Researcher: The target is glutamyl-tRNA amidotransferase from Spirochaetia: MSSLMERIESDLKTAMKSRDQETLSTLRLLKSDIQYEMTKSGAKELADADVESVIKKAVKKRQESIVDLDKAGRTDESELEKRAIEKLKSYLPEELSEEAIAAEIDAVIAANPEEKNFGKLMGQVMGRLKGKNADGALVRSLLQNKIGN

The starting design is a 65-residue minibinder: ERETREFEALFDSFLAALNGDDEDDEAARFFRSLSPEERIEFMKKMREELYRMDRRLLRRALRRR

The two are predicted to dock like this:
Amino acid sequence: MSSLMERIESDLKTAMKSRDQETLSTLRLLKSDIQYEMTKSGAKELADADVESVIKKAVKKRQESIVDLDKAGRTDESELEKRAIEKLKSYLPEELSEEAIAAEIDAVIAANPEEKNFGKLMGQVMGRLKGKNADGALVRSLLQNKIGN
Amino acid sequence: ERETREFEALFDSFLAALNGDDEDDEAARFFRSLSPEERIEFMKKMREELYRMDRRLLRRALRRR
């Protein structure tokens, strides 16, 4: 069992003992997402990186739900989703700030002053961000702005 | 309420069975009897049911008023 999976199981047991229904609901859904991924791949367990990927997808799904709930005026439900997102993010490495991402992009551009191909620069930026928690859409947006595309 | 708690208990027990080594466990045998495609569909339905229970929790909290 991965160390991240061990944390999730421990938190689930804690939530059961404390009758924390919001955390229980969040973590049961997360476990079901993890099991679904294992079932699709045929794996008996996921590495931490794969568990992190499942968590990121779960966060994204809930963020999309928030958009729909807010449009429908269902803000109490939207707030519950926001709290669930915060719990899920607690398992992920700290997300890089916009400033930190911009600094990595600047370093790539500085190392390649004549390269103007977005795809080549983006590949190098993503290589430097490997193993860090960076919002891919934000990375893309910042790179586009810096090279004028 | 009672159906939600029963489903949650069944789900927890089912996952524990899948992670265990007990070949005699009814839930584990049932899951192993499914084809790969059937296992995927079963887990998809389980996730959908948990999502509905999550929304029932929300509705119950709102109706306390």
């Amino acid at each position: 069992m991965s160390s991240l999976m061990e944390r999730i199981e421990s938190d689930l047991k804690t939530a059961m003992k404390s009758r924390d229904q919001e955390t229980l609901s969040t973590l049961r859904l997360l476990k079901s997402d993890i099991q679904y991924e294992m079932t699709k791949s045929g794996a008996k367990e996921l590495a931490d990186a794969d568990v992190e990927s499942v968590i990121k997808k779960a966060v994204k799904k809930r963020q999309e739900s928030i958009v729909d709930l807010d449009k429908a005026g269902r803000t109490d439900e939207s707030e519950l989703e926001k709290r669930a997102i915060e719990k899920l993010k607690s398992y992920l490495p700290e997300e890089l700030s916009e400033e930190a991402i911009a600094a990595e992009i600047d370093a790539v551009i500085a190392a390649n002053p004549e390269e103007k191909n977005f795809g080549k620069l983006m590949g190098q930026v993503m290589g430097r961000l490997k193993g860090k928690n960076a919002d891919g859409a934000l990375v893309r947006s910042l790179l586009q702005n810096k090279i004028g595309n | 309420e009672r159906e939600t708690r029963e489903f949650e208990a069944l789900f927890d027990s089912f996952l524990a069975a899948l992670n265990g080594d007990d070949e005699d466990d009814e839930a584990a045998r049932f899951f192993r009897s499914l084809s790969p495609e059937e296992r995927i569909e079963f887990m998809k339905k389980m996730r959908e049911e948990l999502y509905r229970m999550d929304r029932r929790l929300l509705r119950r909290a709102l109706r306390r008023r």

Where do they meet?

Modeller: The binder's first and third helices lie against a largely helical site, where the target's Leu29, Tyr36 and Leu80 sit among polar and charged residues. Nothing here comes from measurement; structures and outcomes alike are predicted. All mutations are in the binder, and each design is compared with its parent, the best so far.

Researcher: Asp12, in helix 1, forms a salt bridge with target Arg28. Would glutamate in its place hurt the binder's grip?

Modeller: Yes, it is predicted to weaken binding. No reliable pose emerges, but since the charge is unchanged, the extra methylene may put the carboxylate in a poorer position.

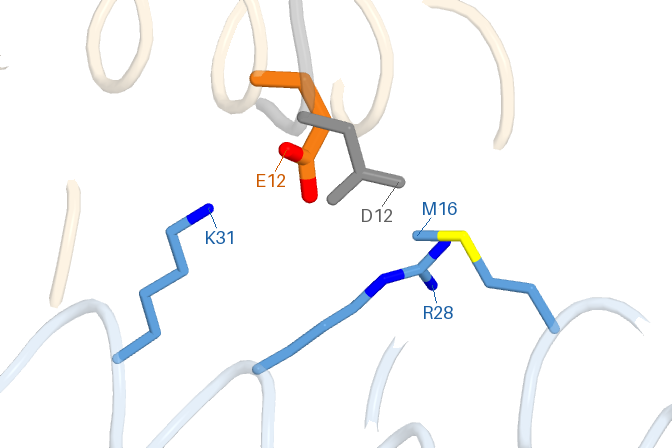
Glutamate (orange) in place of Asp12 (gray), with target Met16, Arg28 and Lys31 (blue). The close-ups each come from a single predicted structure, whose polar contacts are dashed; the text goes by what most predictions agree on, which may be fewer bonds.

Researcher: Leu15, in helix 1, rests against target Lys31 and Gln35, and Leu50, in helix 3, against target Arg28 and Leu29. Evaluate glutamate in place of Leu15 with isoleucine in place of Leu50.

Modeller: Predicted affinity decreases, and the binder's placement is uncertain. A charge at a packing position or a branch nearer the backbone could be responsible.

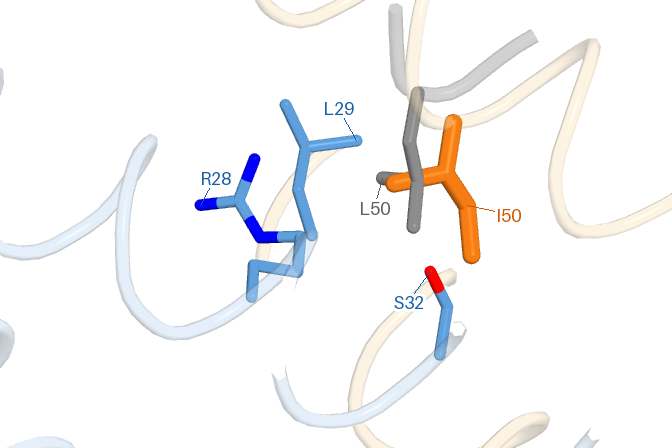
Isoleucine in place of Leu50, with target Arg28, Leu29 and Ser32.

Researcher: Ile40, in helix 3, contacts target Tyr36 and Lys40. Would glutamine in its place disrupt binding?

Modeller: Yes, modelled binding suffers, with no dependable pose. A polar amide probably suits the aromatic ring and lysine's carbon chain less well than isoleucine does.

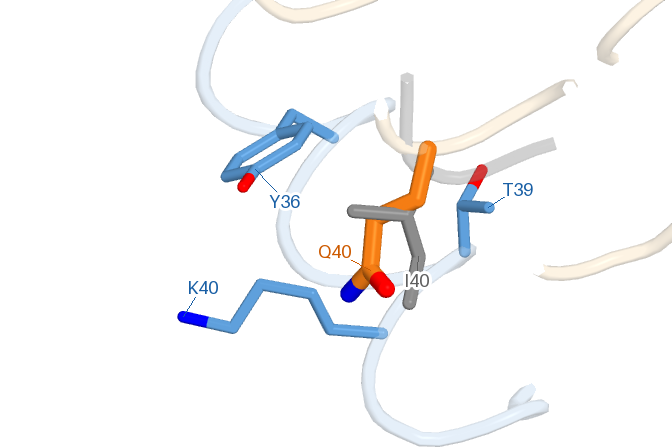
Glutamine in place of Ile40, with target Tyr36, Thr39 and Lys40.

Researcher: In helix 3, Lys44 grazes target Tyr36, while Asp54 hydrogen-bonds to target Ser25 and pairs with target Arg62. Rate phenylalanine in place of Lys44 plus glutamine in place of Asp54 as positive, negative or null.

Modeller: Negative for predicted affinity, most likely. Glutamine cannot keep the salt bridge, but without a trustworthy pose or separate variants, neither mutation can be blamed.

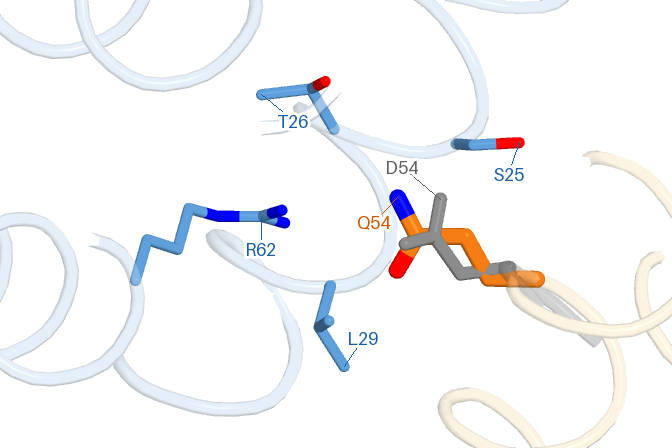
Glutamine in place of Asp54, with target Ser25, Thr26, Leu29 and Arg62.

Researcher: Leu62, near the end of helix 3, touches target Asp76. Would valine in its place loosen the grip?

Modeller: No, it is predicted to improve it, and this design becomes the parent. Val62 touches target Glu77 as well as Asp76. Binder Tyr51 gains contact with target Lys61, and binder Leu58 with target Glu81, so the shorter side chain may let the helix settle closer.

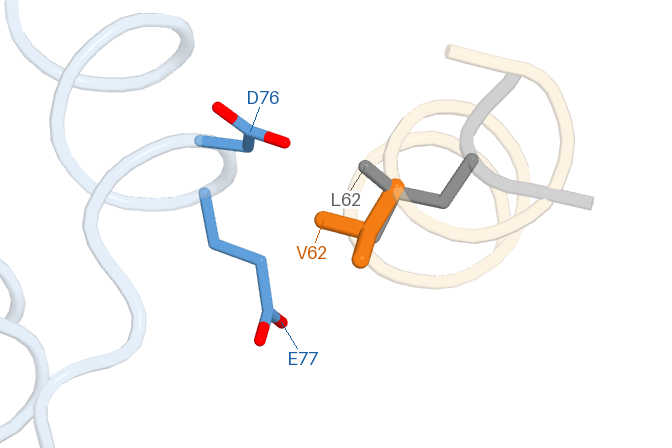
Valine in place of Leu62, with target Asp76 and Glu77.

Researcher: Asp12 now touches target Met16 besides pairing with target Arg28, and Ala61, in helix 3, meets target Leu80. Evaluate leucine in place of Asp12 with glycine in place of Ala61.

Modeller: Computed affinity falls sharply, leaving no credible pose. Leucine cannot form the salt bridge and glycine tends to destabilize helices, so both may contribute.

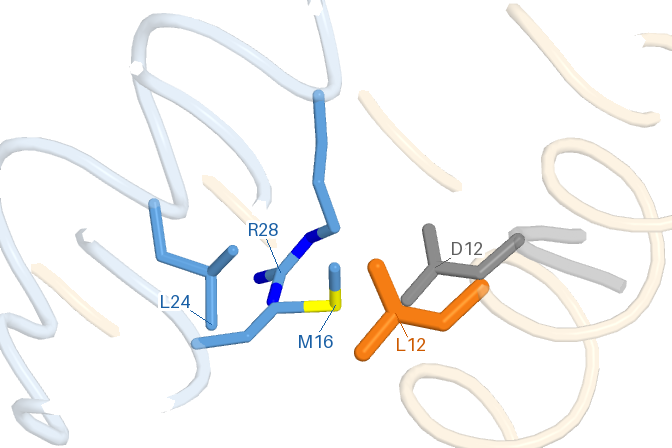
Leucine in place of Asp12, with target Met16, Leu24 and Arg28.

Researcher: Phe30, in helix 2, has no lasting target contact, while Tyr51, in helix 3, lies against target Leu29 and Lys61. Would tyrosine in place of Phe30 with arginine in place of Tyr51 disrupt binding?

Modeller: No, predicted binding improves, and both are carried forward. The contacts don't explain why. Tyr30 still has no lasting contact, Arg51 sits near the like charge of target Lys61, and binder Arg55 loses a salt bridge to target Glu81 along with an unfavorable approach to target Arg62.

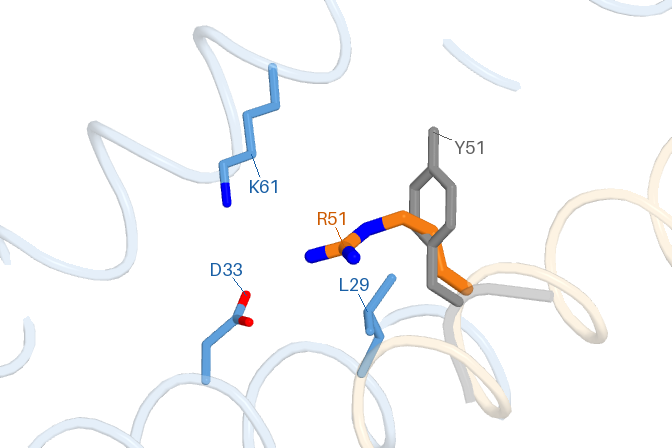
Arginine in place of Tyr51, with target Leu29, Asp33 and Lys61.

Researcher: Ile40 nestles against target Tyr36, Thr39 and Lys40, and Leu58, also in helix 3, against target Leu80 and Glu81. Rate histidine in place of Ile40 plus glutamate in place of Leu58.

Modeller: Strongly negative in the predictions, with the pose unresolved. Both make hydrophobic contact residues polar, and Glu58 might also repel target Glu81.

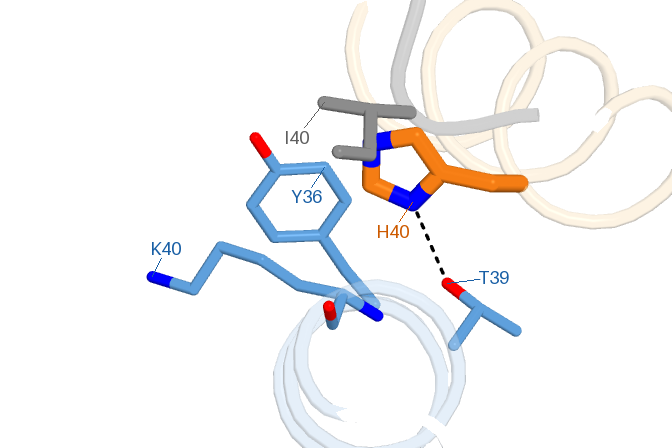
Histidine in place of Ile40, with target Tyr36, Thr39 and Lys40.

Researcher: Phe11, in helix 1, contacts target Arg28 and Ser32, and Leu50 contacts target Arg28 and Leu29. Would tyrosine in place of Phe11 with valine in place of Leu50 hurt the grip?

Modeller: Yes, binding is expected to weaken. Tyr11 loses target Arg28, although Val50 adds target Ser32 and binder Ala61 gains target Leu80. The lost ring contact may outweigh those gains, but neither mutation is isolated.

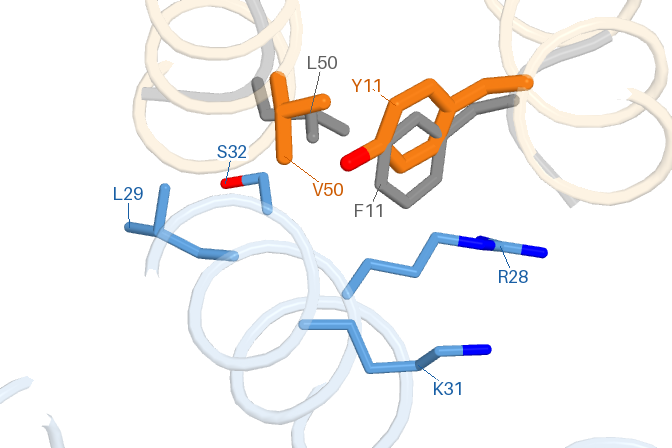
Valine in place of Leu50 and tyrosine in place of Phe11, with target Arg28, Leu29, Lys31 and Ser32.

Researcher: Asp54 bonds with target Ser25 and Arg62 but lies near negatively charged target Glu81. Evaluate serine in its place.

Modeller: There is no discernible effect on predicted affinity, so the parent stays. Ser54 keeps the hydrogen bond to target Ser25. Losing the salt bridge may be offset by losing the repulsion.

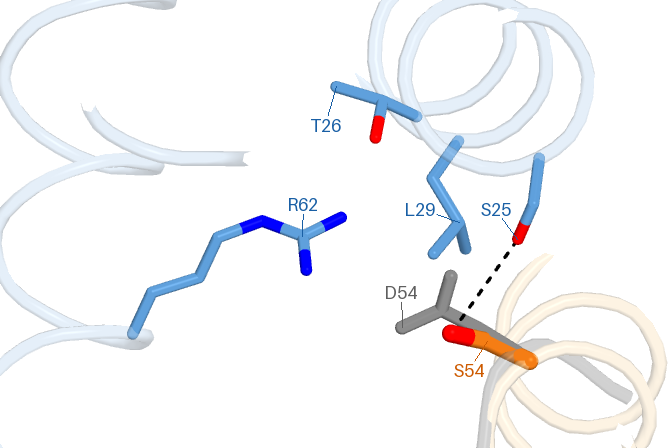
Serine in place of Asp54, with target Ser25, Thr26, Leu29 and Arg62.

Researcher: Leu18, in helix 1, only brushes target Gln35, as Ala61 does target Leu80. Would phenylalanine in place of Leu18 with threonine in place of Ala61 disrupt binding?

Modeller: Yes, modelled binding is badly disrupted, and no firm pose results. Both side chains grow, so one or both may crowd their surroundings. A light contact need not mean spare room.

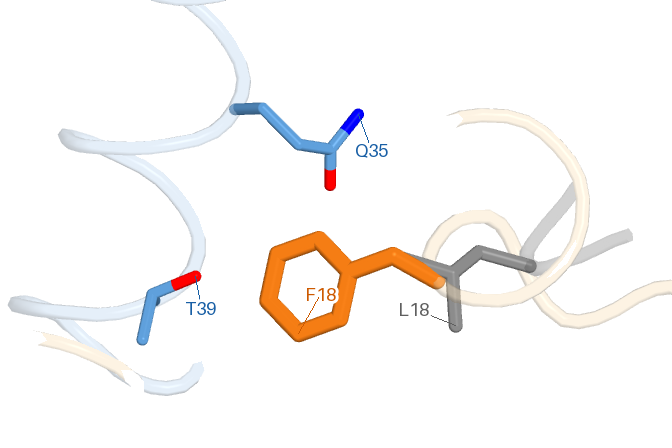
Phenylalanine in place of Leu18, with target Gln35 and Thr39.

Researcher: Arg47, in helix 3, lies along target Ser32 and Tyr36 and pairs with target Asp33, close to target Lys61. Rate lysine in place of Arg47 plus glutamate in place of Ala61, which skims target Leu80.

Modeller: Very negative, most likely, for computed affinity. The pose is uncertain. Lysine may fit less well than arginine, or Glu61 may be repelled by the acidic target residues around Leu80.

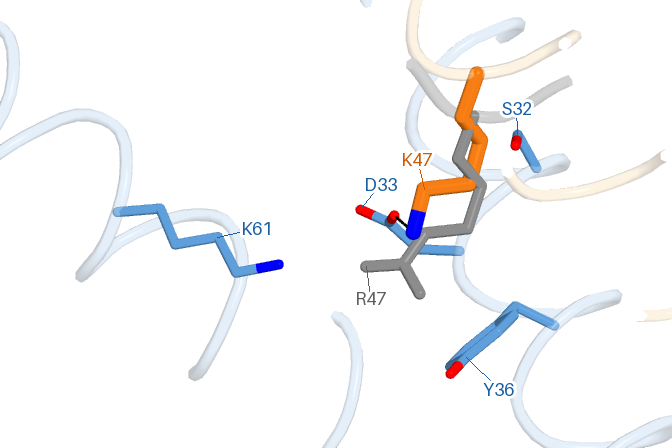
Lysine in place of Arg47, with target Ser32, Asp33, Tyr36 and Lys61.

Researcher: Would lysine in place of Leu15, which leans on target Lys31 and Gln35, hurt the grip?

Modeller: Yes, it is predicted to weaken binding greatly, with no reliable placement. Repulsion from target Lys31 is possible, but the design with glutamate here also suffers, so lost hydrophobic packing may be the common cause.

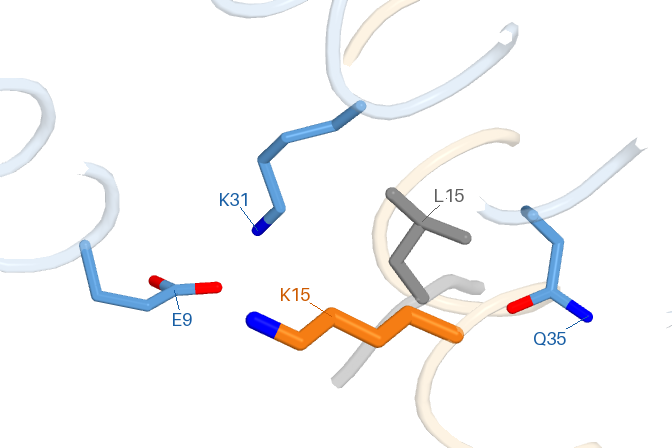
Lysine in place of Leu15, laid onto the parent's pose, with target Glu9, Lys31 and Gln35.

Researcher: Asp12 pairs with target Arg28, and Leu57, in helix 3, touches target Gln21. Evaluate glutamate in place of Asp12 with glutamine in place of Leu57.

Modeller: Predicted affinity drops steeply. Gln57 hydrogen-bonds to target Gln21, but Glu12 holds no stable contact, binder Phe11 loses target Arg28, and binder Ile40 loses target Tyr36. Glu12 is unfavorable alone, so it probably explains part of the drop.

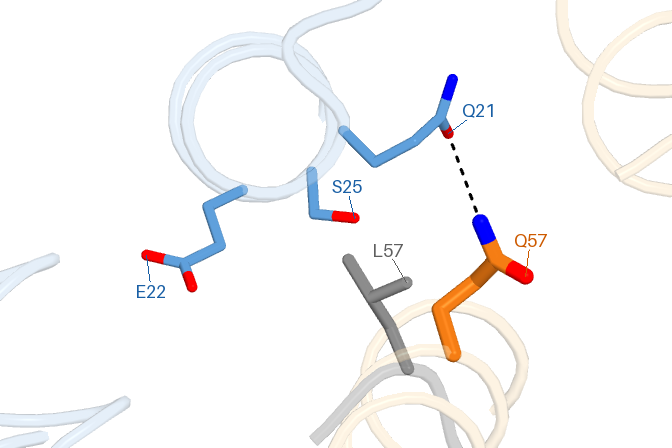
Glutamine in place of Leu57, with target Gln21, Glu22 and Ser25.

Researcher: Met46, in helix 3, makes no consistent target contact, and Leu58 meets target Leu80 and Glu81. Would isoleucine in place of each disrupt binding?

Modeller: No, predicted binding is greatly enhanced, and this design becomes the parent. Ile46 just reaches target Ser32, while Ile58 keeps both contacts and adds target Glu77. A better fit at position 58 or altered packing within the binder around 46 could be responsible; neither can be credited alone.

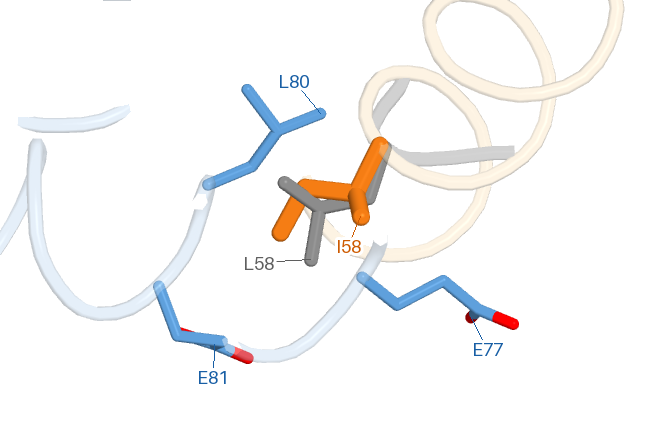
Isoleucine in place of Leu58, with target Glu77, Leu80 and Glu81.

Researcher: Asp12 still pairs with target Arg28, and Arg51 now rests on target Leu29, near target Lys61. Rate methionine in place of both Asp12 and Arg51.

Modeller: Strongly negative for expected affinity. Met12 touches target Arg28 without a salt bridge, and Met51 hardly reaches target Leu29. The lost bridge fits the other results at position 12, though Met51 may contribute.

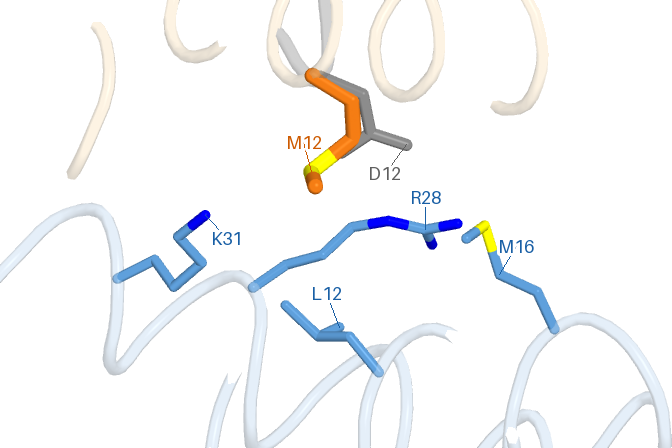
Methionine in place of Asp12, with target Leu12, Met16, Arg28 and Lys31.

Researcher: Arg47 retains its packing against target Ser32 and Tyr36 and its salt bridge to target Asp33. Would isoleucine in its place hurt the grip?

Modeller: No, predicted binding holds steady, and the parent stays. Ile47 keeps the packing without the bridge. Binder Leu18 and Met43 gain target Gln35 and Ser32, respectively, while binder Ile40 loses target Thr39. Relief of repulsion from target Lys61 may balance the lost bridge.

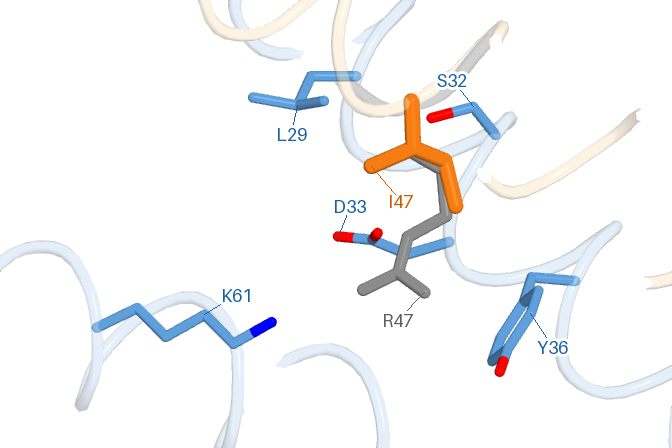
Isoleucine in place of Arg47, with target Leu29, Ser32, Asp33, Tyr36 and Lys61.

Researcher: Which design is best overall?

Modeller: The one carrying Tyr30, Ile46, Arg51, Ile58 and Val62. It has a confidently modelled interface and is predicted to bind far better than the start: ERETREFEALFDSFLAALNGDDEDDEAARYFRSLSPEERIEFMKKIREELRRMDRRLIRRAVRRR

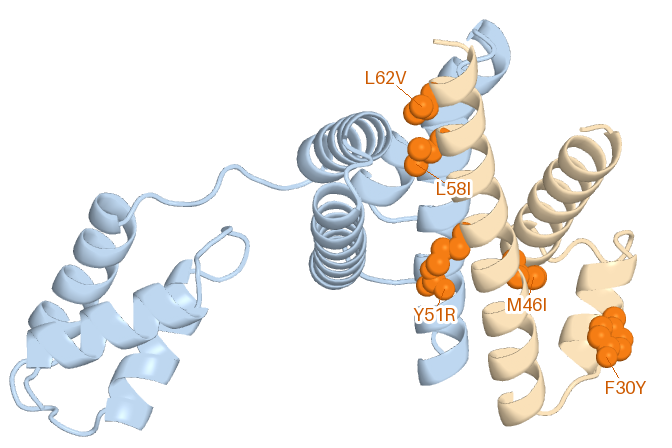
The final complex, with the target pale blue, the binder pale orange and side chains that differ from the start as orange spheres.

Researcher: What does this target want from a binder?

Modeller: The predictions favor hydrophobic packing, even against polar target residues. The clearest cases are binder Leu15 against target Lys31 and Gln35, and binder Ile40 against target Tyr36 and Lys40. Binder Phe11, Met43, Leu50 and Leu57 extend that surface. Near target Asp76 to Glu81, they favor branched aliphatic side chains: binder Val62, and Ile58 when accompanied by Ile46. Binder Tyr30 and Arg51 help as a pair, for unclear reasons.

Salt bridges appear unequal. Aspartate is favored at binder position 12, facing target Arg28, and even glutamate falls short. Yet position 47 tolerates isoleucine, which keeps the packing, and 54 tolerates serine, which keeps the hydrogen bond.

The predictions argue against replacing binder Asp12 or putting charged or polar residues at 15 and 40. On the weaker evidence of paired mutations, they also discourage glutamate at 58, extra bulk at 18 and replacing Ala61.